# Editing a nanobody against a GreA/GreB C-terminal domain protein

Our target was a transcription elongation factor GreA/GreB C-terminal domain-containing protein from unclassified Planctomycetota, possibly just one domain of it: MLSEKIIITAYDYLRLRGWSNLDILKSDLDYFKKILSDMLDDADIVSPWEIPPEVVTMNSKVHLKDYQTQEELILSLVFPPDADLKKNRLSILTPLGVALLGSKVGQQIETRIEVKQLLYQPESAGDFHL

Our starting binder was a nanobody of 126 residues: QVQLQESGGGLVAAGGSLRLSCAASGNFFLLGAMGWYRQAPGKERELVASISLLGRANYADSVKGRFTISRDNAKNTVYLAMASLKPEDTAVYYCAAALAGNGNDNPRNEEDYDYWGQGTQVTVSS

The two are predicted to dock like this:
């Protein structure tokens, strides 16, 4: 849960800053917007073509393993309007979402969930519009 | 997959109390709101109480002041403390959980809950 300094793309930073600053009705989302804002304040910002290929970026598709339950899960990390966990699209404004952004292949989240593989990173695929 | 397991139901005299528990297992990091629904014989299933990930509660009018929902996120468990029970509280009580990130962090509509337990019977005798 403790936010470490992350590397993010300039394009992701600009879009994410917009979501972290929105005024909405008081809700659990305000808590995750604050976490996201703090992460962005400390982030190392790089161009999209400079992001390391093992770093989870927005719209990346990740393979996760939960060692407490032994379950495995494939999710895409997406902006809130694109979220649909029934289709494996996880909103950035969720507990797991804020923990995944900027994480790396091999990293453990909450000491129990491992990022096993990055199946798709838009930047590595040349999909710089995502 | 998430599985929900209810416990704590049973037979109780009118005016009595019960505490229901619902433990979530599986990919619990994907869950947001949790809640309790009930269904009496021949009736539609109805919301009793729901609680957001961070603890904001909703209650049906018929149970306000008598029932209290709470959750323990470290144990992935939601509770329903039921006091001043009436015969009309007799029903099968179902635990429900919603996936996080769907925009409504404490939904009242049954369709927004993605996982359901098998139910526990509560019977209140007169």
């Amino acid at each position: 849960m403790l936010s470490e300094k992350i590397i993010i793309t300039a394009y992701d930073y600009l879009r994410l800053r917009g979501w972290s600053n929105l005024d909405i009705l008081k809700s659990d989302l305000d808590y995750f917007k604050k976490i996201l804002s703090d992460m962005l304040d400390d982030a190392d910002i790089v161009s999209p073509w400079e992001i390391p290929p093992e770093v989870v970026t927005m719209n990346s598709k990740v393979h996760l393993k939960d060692y407490q339950t032994q379950e495995e899960l494939i999710l895409s990390l997406v902006f809130p309007p694109d979220a649909d966990l029934k289709k494996n699209r996880l909103s950035i404004l969720t507990p797991l979402g804020v923990a995944l952004l900027g994480s790396k292949v091999g990293q453990q989240i909450e000491t129990r969930i491992e990022v096993k593989q990055l199946l798709y990173q838009p930047e590595s695929a040349g999909d710089f519009h995502l | 997959q998430v599985q929900l397991q209810e416990s704590g139901g049973g037979l109780v005299a009118a005016g009595g109390s019960l505490r229901l528990s619902c433990a979530a297992s599986g990919n619990f990091f994907l869950l947001g709101a949790m809640g309790w629904y009930r269904q009496a014989p021949g009736k539609e299933r109805e919301l009793v109480a729901s609680i957001s990930l961070l603890g904001r509660a909703n209650y049906a009018d018929s149970v306000k002041g008598r029932f209290t929902i709470s959750r323990d996120n470290a144990k992935n468990t939601v509770y329903l403390a039921m006091a001043s029970l009436k015969p009309e509280d007799t029903a099968v009580y179902y635990c429900a959980a919603a996936l996080a990130g769907n925009g409504n962090d404490n939904p009242r509509n049954e369709e927004d809950y993605d996982y359901w337990g098998q139910g526990t019977q509560v019977t209140v005798s007169s």

The site on the target mixed charged and hydrophobic surface. Helices supplied W19, D28, L29, Y31, F32, P80, P95 and L96, strands supplied D66, E71, L73, R112 and I113, and a loop added L85 and K86. Initially the binder's CDR1 lay against the strands, CDR2 sat by target D28, and CDR3 reached both D28 and K86. Numbering is sequential along each chain, rather than by an antibody scheme.

All the structures and binding effects here were predicted by a computer model, and none was measured in a laboratory. Each variant was built on, and compared with, the best design so far, called the current lead.

## 1. G103→F

We began in CDR3, where binder G103 had no steady contact with the target. With phenylalanine there, the variant scored above the starting design and became the current lead. The new ring rested against target W19, I24, L29 and P80, probably covering a hydrophobic patch that glycine had left open.

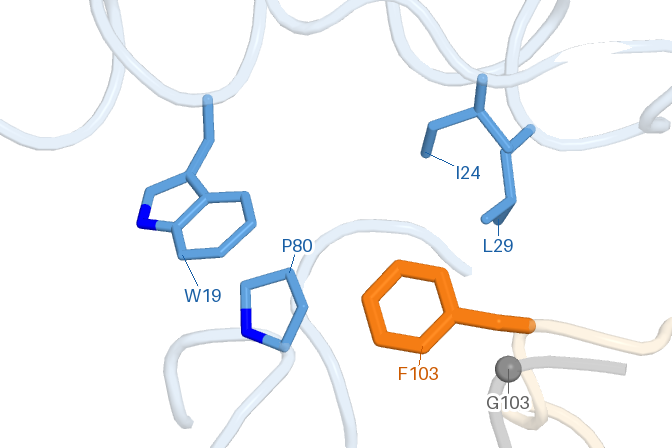
G103→F is shown with the old residue in gray, the new side chain in orange, and target W19, I24, L29 and P80 in blue. Here and below, any dashes link polar atoms that lie close in one sampled model; the description keeps to bonds found in a majority of the models.

## 2. L54→V

In CDR2, binder L54 lay against target D28 and Y31 and hydrogen-bonded to D28 through its backbone. Predicted affinity decreased with valine, so leucine stayed. Valine kept the same partners, and binder F29 even gained contact with target E110, so the contacts did not explain the drop. Perhaps the shorter side chain fitted less snugly and offered nothing in return.

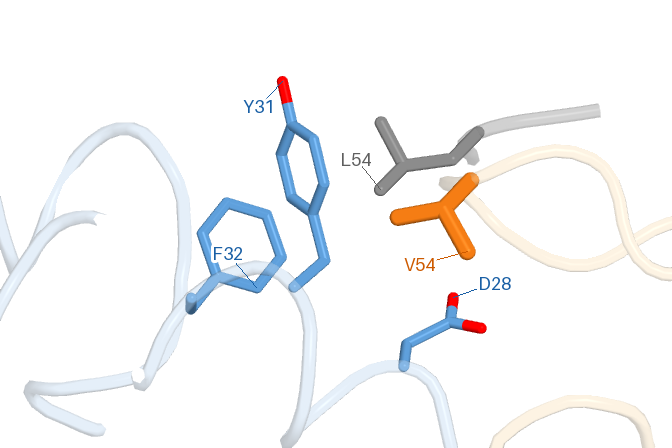
L54→V is shown beside target D28, Y31 and F32.

## 3. F103→E and D105→T

Both edits fell in CDR3. Binder F103 covered the patch around target W19, while binder D105 hydrogen-bonded to target S27 and the backbone of D28, despite sharing D28's negative charge. The pair was predicted to destabilize the complex and was dropped.

E103 only grazed target L29, and T105 touched target D28 and L29 without the hydrogen bonds. Elsewhere, binder F29 lost target R112 and binder L53 lost target F32, though binder L30 gained target L73. Any relief of repulsion was apparently outweighed by these losses.

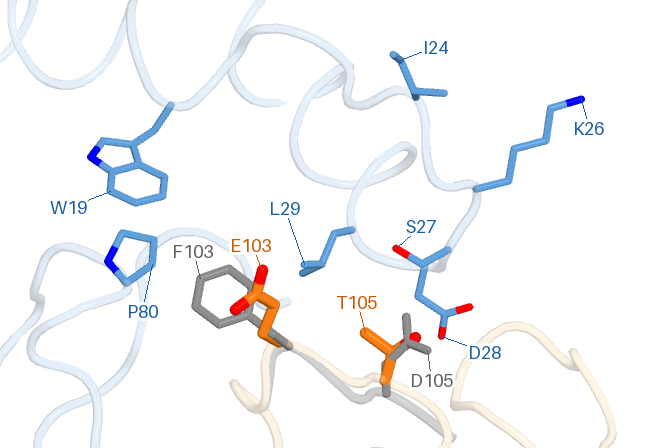
F103→E and D105→T appear with target W19, I24, S27, D28, L29 and P80.

## 4. L99→R and F103→Y

Still in CDR3, binder L99 leaned on target L85, and binder F103 occupied its hydrophobic patch. This variant was a poorer predicted binder than the current lead. R99 touched target L85 and K86, placing like charges together, and binder D114 lost its salt bridge to K86. Y103 retained only target L29. Either the repulsion or the reduced ring contact could have been responsible.

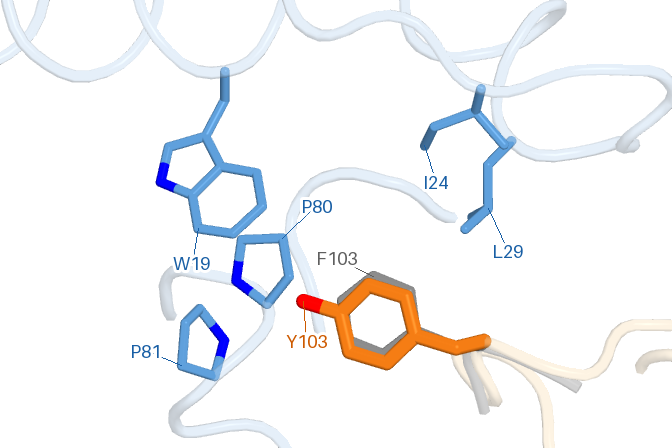
F103→Y is drawn with target W19, I24, L29, P80 and P81.

## 5. F28→L and L54→I

Binder F28, in CDR1, rested on target R112, and binder L54 on target D28 and Y31. Together the edits were expected to hurt, and neither was kept. L28 found no lasting partner, whereas I54 preserved leucine's contacts. Aromatic rings pair well with arginine's flat, charged end, so losing the ring was a plausible cause, although the altered shape at 54 may also have mattered.

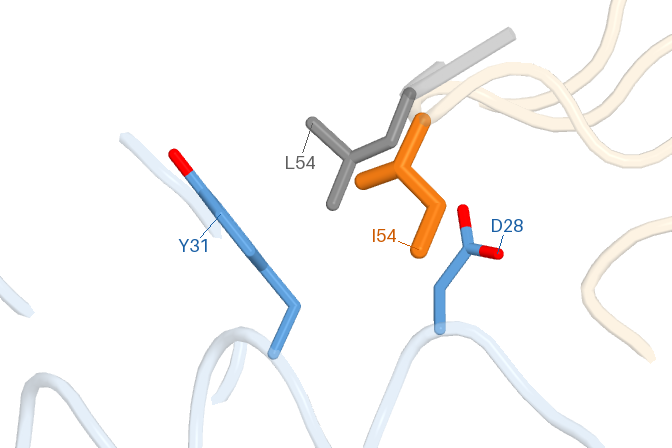
L54→I is shown next to target D28 and Y31.

## 6. F28→Y and F29→Y

Here neighboring CDR1 rings each received a hydroxyl. Both had touched target R112, and binder F29 also met target I113. Predicted affinity increased, and both tyrosines entered the current lead.

Y28 stayed on R112 and added a hydrogen bond to it. Y29 kept its partners, extended to target D66, L73 and L96, and hydrogen-bonded to D66. Tyrosine seemed to suit this partly charged, partly hydrophobic surface, though the credit could not be divided between the edits.

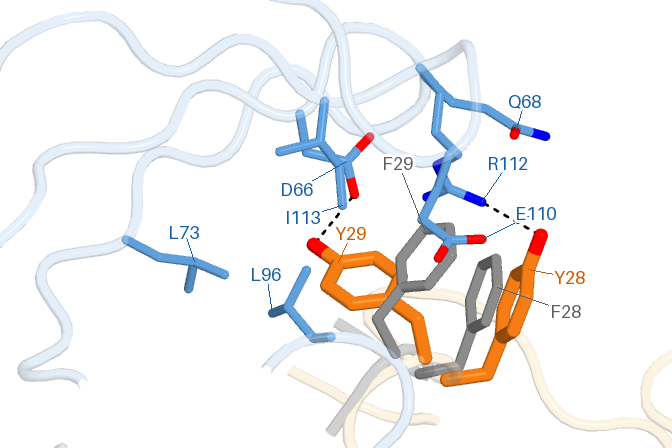
F28→Y and F29→Y appear among target D66, L73, L96, R112 and I113.

## 7. N27→Y and D105→N

Binder N27, in CDR1, now hydrogen-bonded to target D66, while binder D105 bonded to the backbone of target D28. The variant scored far below the current lead. It could not be placed reliably on the target, leaving no new contacts to interpret. A bulky ring at 27 may have crowded CDR1, or asparagine may have been a poor substitute at 105.

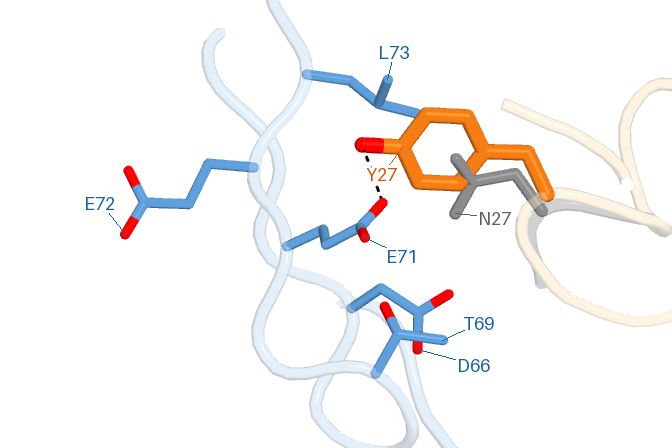
N27→Y is shown with target D66, T69, E71 and L73.

## 8. N27→H and F103→T

These edits replaced binder N27, the partner of target D66, and binder F103, which lay on target W19, L29 and P80. The result was a poorer predicted binder, and it was set aside. H27 hydrogen-bonded to target E71 instead and touched target L73, while binder G26 lost its backbone bond to target R112. T103 made no stable contact, so uncovering the hydrophobic patch probably contributed.

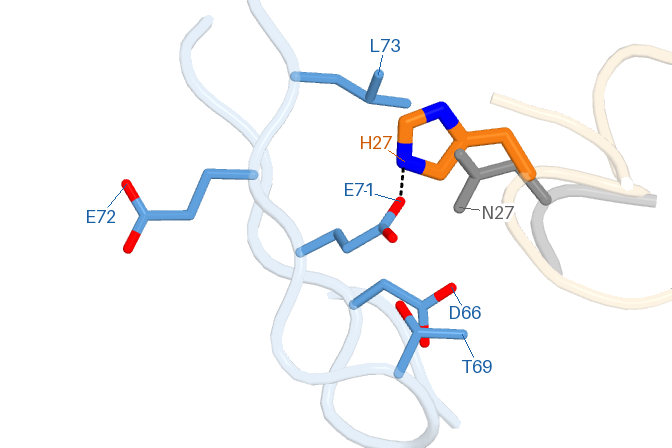
N27→H is drawn beside target D66, T69, E71 and L73.

## 9. L54→T and G101→Q

Binder L54 sat against target D28 and Y31, and binder G101, in CDR3, only brushed target A83, S91 and T94. The edits were predicted to stabilize the complex, and both were carried forward.

T54 kept leucine's contacts and added a side-chain hydrogen bond to D28. Threonine resembles valine in shape, so variant 2 suggested that the hydroxyl was the useful feature. Q101 had no steady partner, but neighboring binder N102 gained a hydrogen bond to the backbone of target L93, so an indirect contribution was also possible.

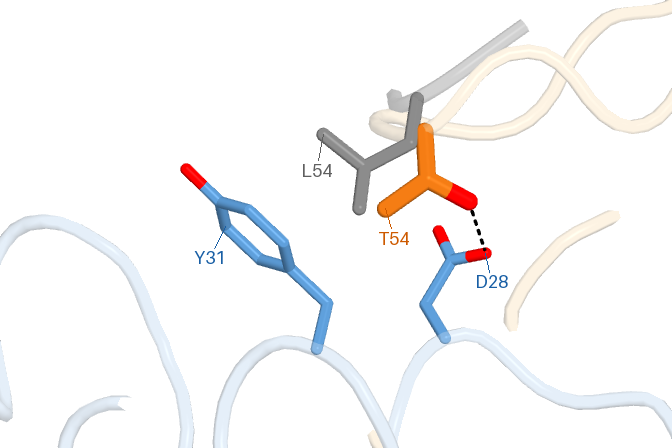
L54→T is shown with target D28 and Y31.

## 10. L53→V

Binder L53, in CDR2, nestled against target F32 and P95, with its backbone bonded to target D28. Predicted affinity decreased sharply with this single edit, and leucine stayed.

V53 kept those partners, so its own contacts did not explain the size of the loss. In CDR3, binder L99 and A100 gained target K86 and T94 respectively, but binder N102 lost target L29 and its bond to target L93. The shorter side chain may have changed how the loops settled together.

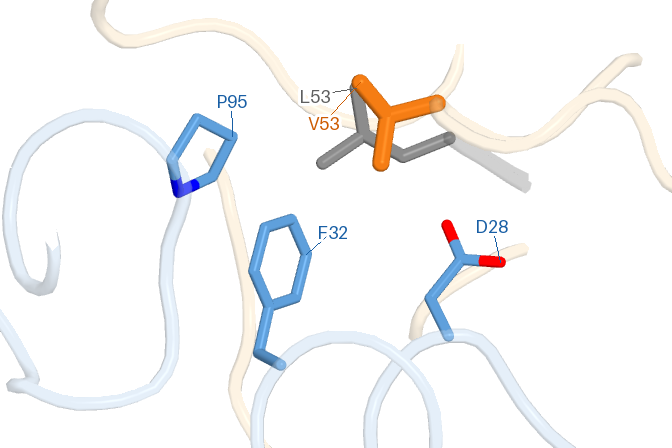
L53→V appears beside target D28, F32 and P95.

## 11. T54→I and N102→L

Binder T54 offered its hydroxyl to target D28. Binder N102 touched target L29 and P80 and hydrogen-bonded to target S91 and the L93 backbone. With both made hydrophobic, the variant scored far below the current lead.

The replacements still packed against the target, but the side-chain hydrogen bonds vanished, and binder F103 came away from target W19 and P80. Packing alone apparently could not replace the polar links.

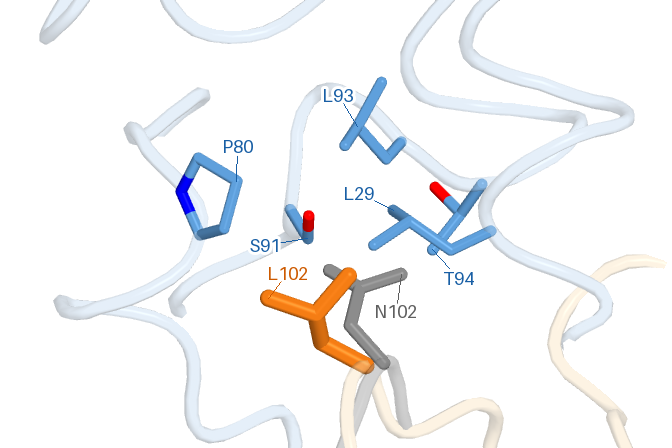
N102→L is shown among target L29, P80, S91, L93 and T94.

## 12. S52→L and D105→G

Binder S52, in CDR2, hydrogen-bonded to target D28, and binder D105 bonded to that residue's backbone. These edits were expected to hurt badly, and no dependable binding arrangement emerged. Neither replacement had a side chain capable of hydrogen bonding, so the hold on D28 may have been lost from both loops at once.

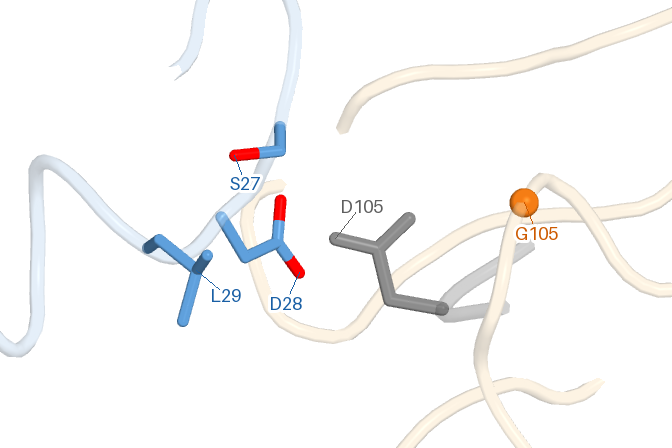
D105→G is shown near target S27, D28 and L29, with the variant overlaid on the earlier design's pose.

## 13. Y29→Q and L99→R

Binder Y29 bonded to target D66 and spread over target L73, L96, R112 and I113, while binder L99 touched target L85. This was a much poorer predicted binder, with an uncertain position on the target. Because R99 had still allowed a defined complex in variant 4, suspicion fell on losing the ring at 29, though that edit was not isolated.

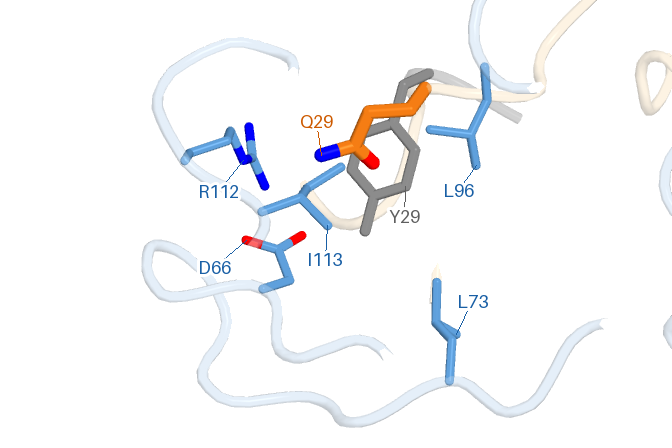
Y29→Q appears with target D66, L73, L96, R112 and I113, with the variant superimposed on the earlier design's pose.

## 14. L30→I and S52→N

Binder L30, in CDR1, rested on target L85, and binder S52 bonded to target D28. Predicted affinity decreased greatly, and the model settled on no convincing complex. Both edits preserved general chemical character, which hinted that exact size or branching mattered at one or both positions.

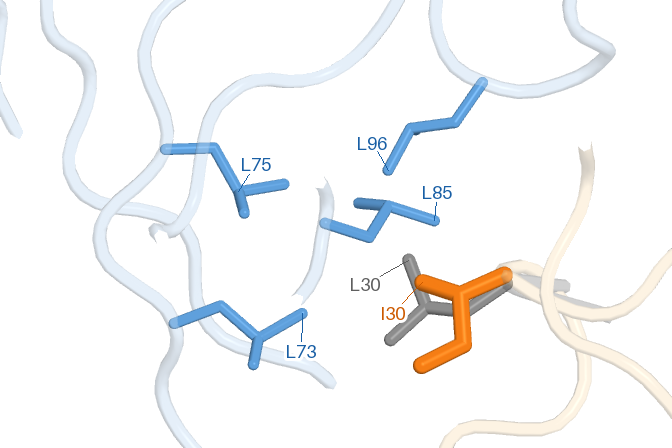
L30→I is drawn with target L73, L75, L85 and L96.

## 15. Y29→F and L30→H

One edit removed the binder hydroxyl that bonded to target D66, and the other put a polar ring in place of the leucine beside target L85. The variant scored far below the current lead and had no trustworthy placement. Earlier leads had docked with binder F29, making histidine at a hydrophobic contact the likelier problem, although the missing hydroxyl could have added to it.

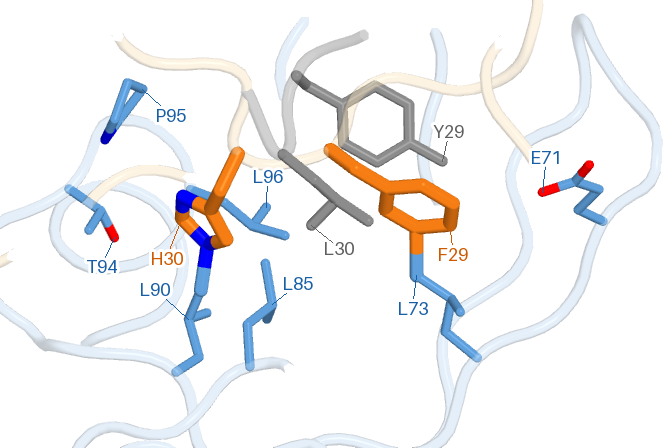
Y29→F and L30→H appear with target E71, L73, L85, P95 and L96.

## 16. L30→W and R56→K

Binder L30 touched target L85, while binder R56, in CDR2, lay along target K26 and S27 and formed a salt bridge with target D28. The pair was predicted to destabilize the complex severely, and the new contacts could not be read with confidence. Tryptophan may have been too large, or lysine may have lacked arginine's reach and bonding geometry.

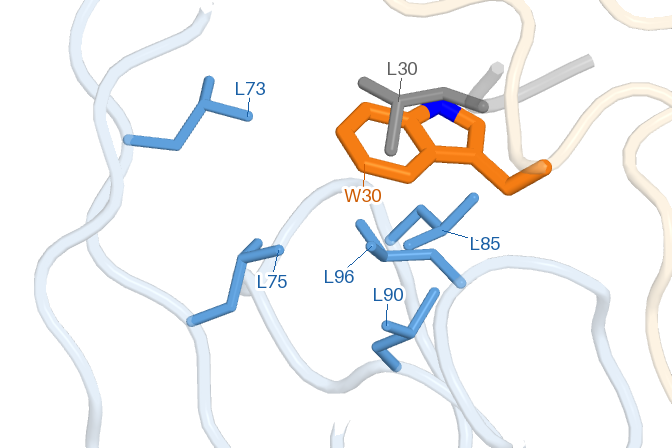
L30→W is shown near target L73, L75, L85, L90 and L96.

## 17. T54→G and R56→N

Both of these CDR2 residues engaged target D28, binder T54 through hydrogen bonds and binder R56 through its salt bridge. The variant was a far poorer predicted binder, so the current lead stood.

The nanobody shifted, with G54 scarcely reaching D28 and N56 touching it without a salt bridge. Binder L53 lost its backbone bond to D28, and binder Y29 and N102 lost target R112 and L29 respectively. New contacts with target T69 and T94 apparently could not compensate, suggesting that the D28 network helped orient the whole binder.

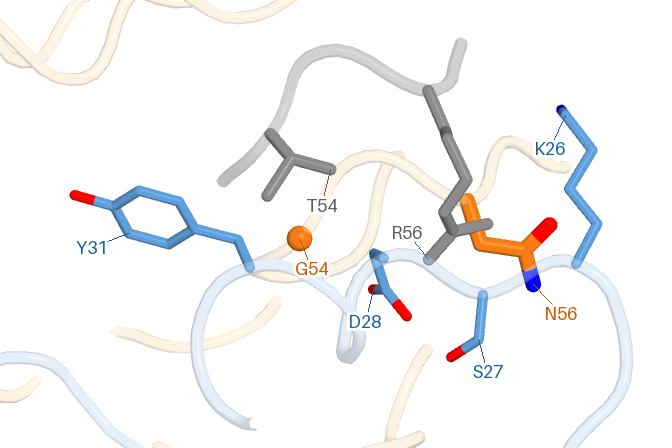
T54→G and R56→N are drawn beside target K26, S27, D28 and Y31.

## The final design and what this target wants

The best design was variant 9, which carried F28→Y, F29→Y, L54→T, G101→Q and G103→F. It scored far above the start, and its interface was predicted with confidence.

Its sequence was: QVQLQESGGGLVAAGGSLRLSCAASGNYYLLGAMGWYRQAPGKERELVASISLTGRANYADSVKGRFTISRDNAKNTVYLAMASLKPEDTAVYYCAAALAQNFNDNPRNEEDYDYWGQGTQVTVSS

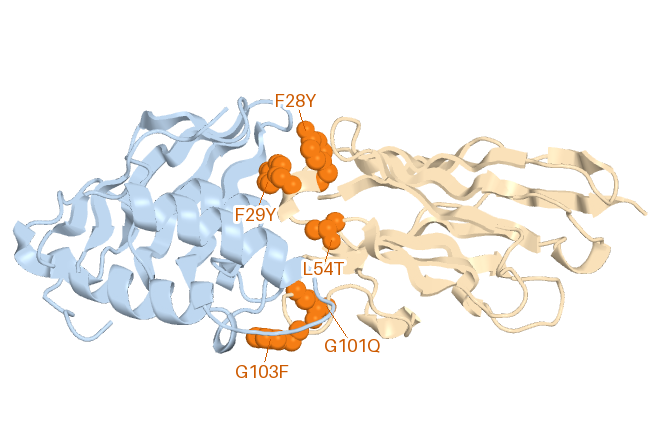
The whole final complex is shown with the target in pale blue, the binder in pale orange, and side chains that differ from the start as orange spheres.

The predictions favored a binder that surrounded target D28 with polar partners: small hydroxyl side chains at binder 52 and 54, arginine at 56, and the backbone of 53 and 54. Binder D105 belonged to this network despite its charge, and every variant replacing it scored lower, always alongside another edit.

Beyond that network, the predictions favored aromatic rings matched to their surroundings. Tyrosines at binder 28 and 29 suited the mixed surface around target D66 and R112, while phenylalanine at binder 103 suited hydrophobic target W19, L29 and P80. Binder N27 and N102 supplied hydrogen bonds, binder L53 met target F32 and P95, and binder L30 and L99 covered target L85. Single edits directly supported F103 and L53, whereas most other preferences rested on paired edits.

The changes to avoid, by these predictions, were shortening binder 53 to valine, putting valine or isoleucine at 54, reshaping L30, giving up the rings at 28, 29 or 103, bringing positive charge beside target K86, and stripping polar partners from target D28.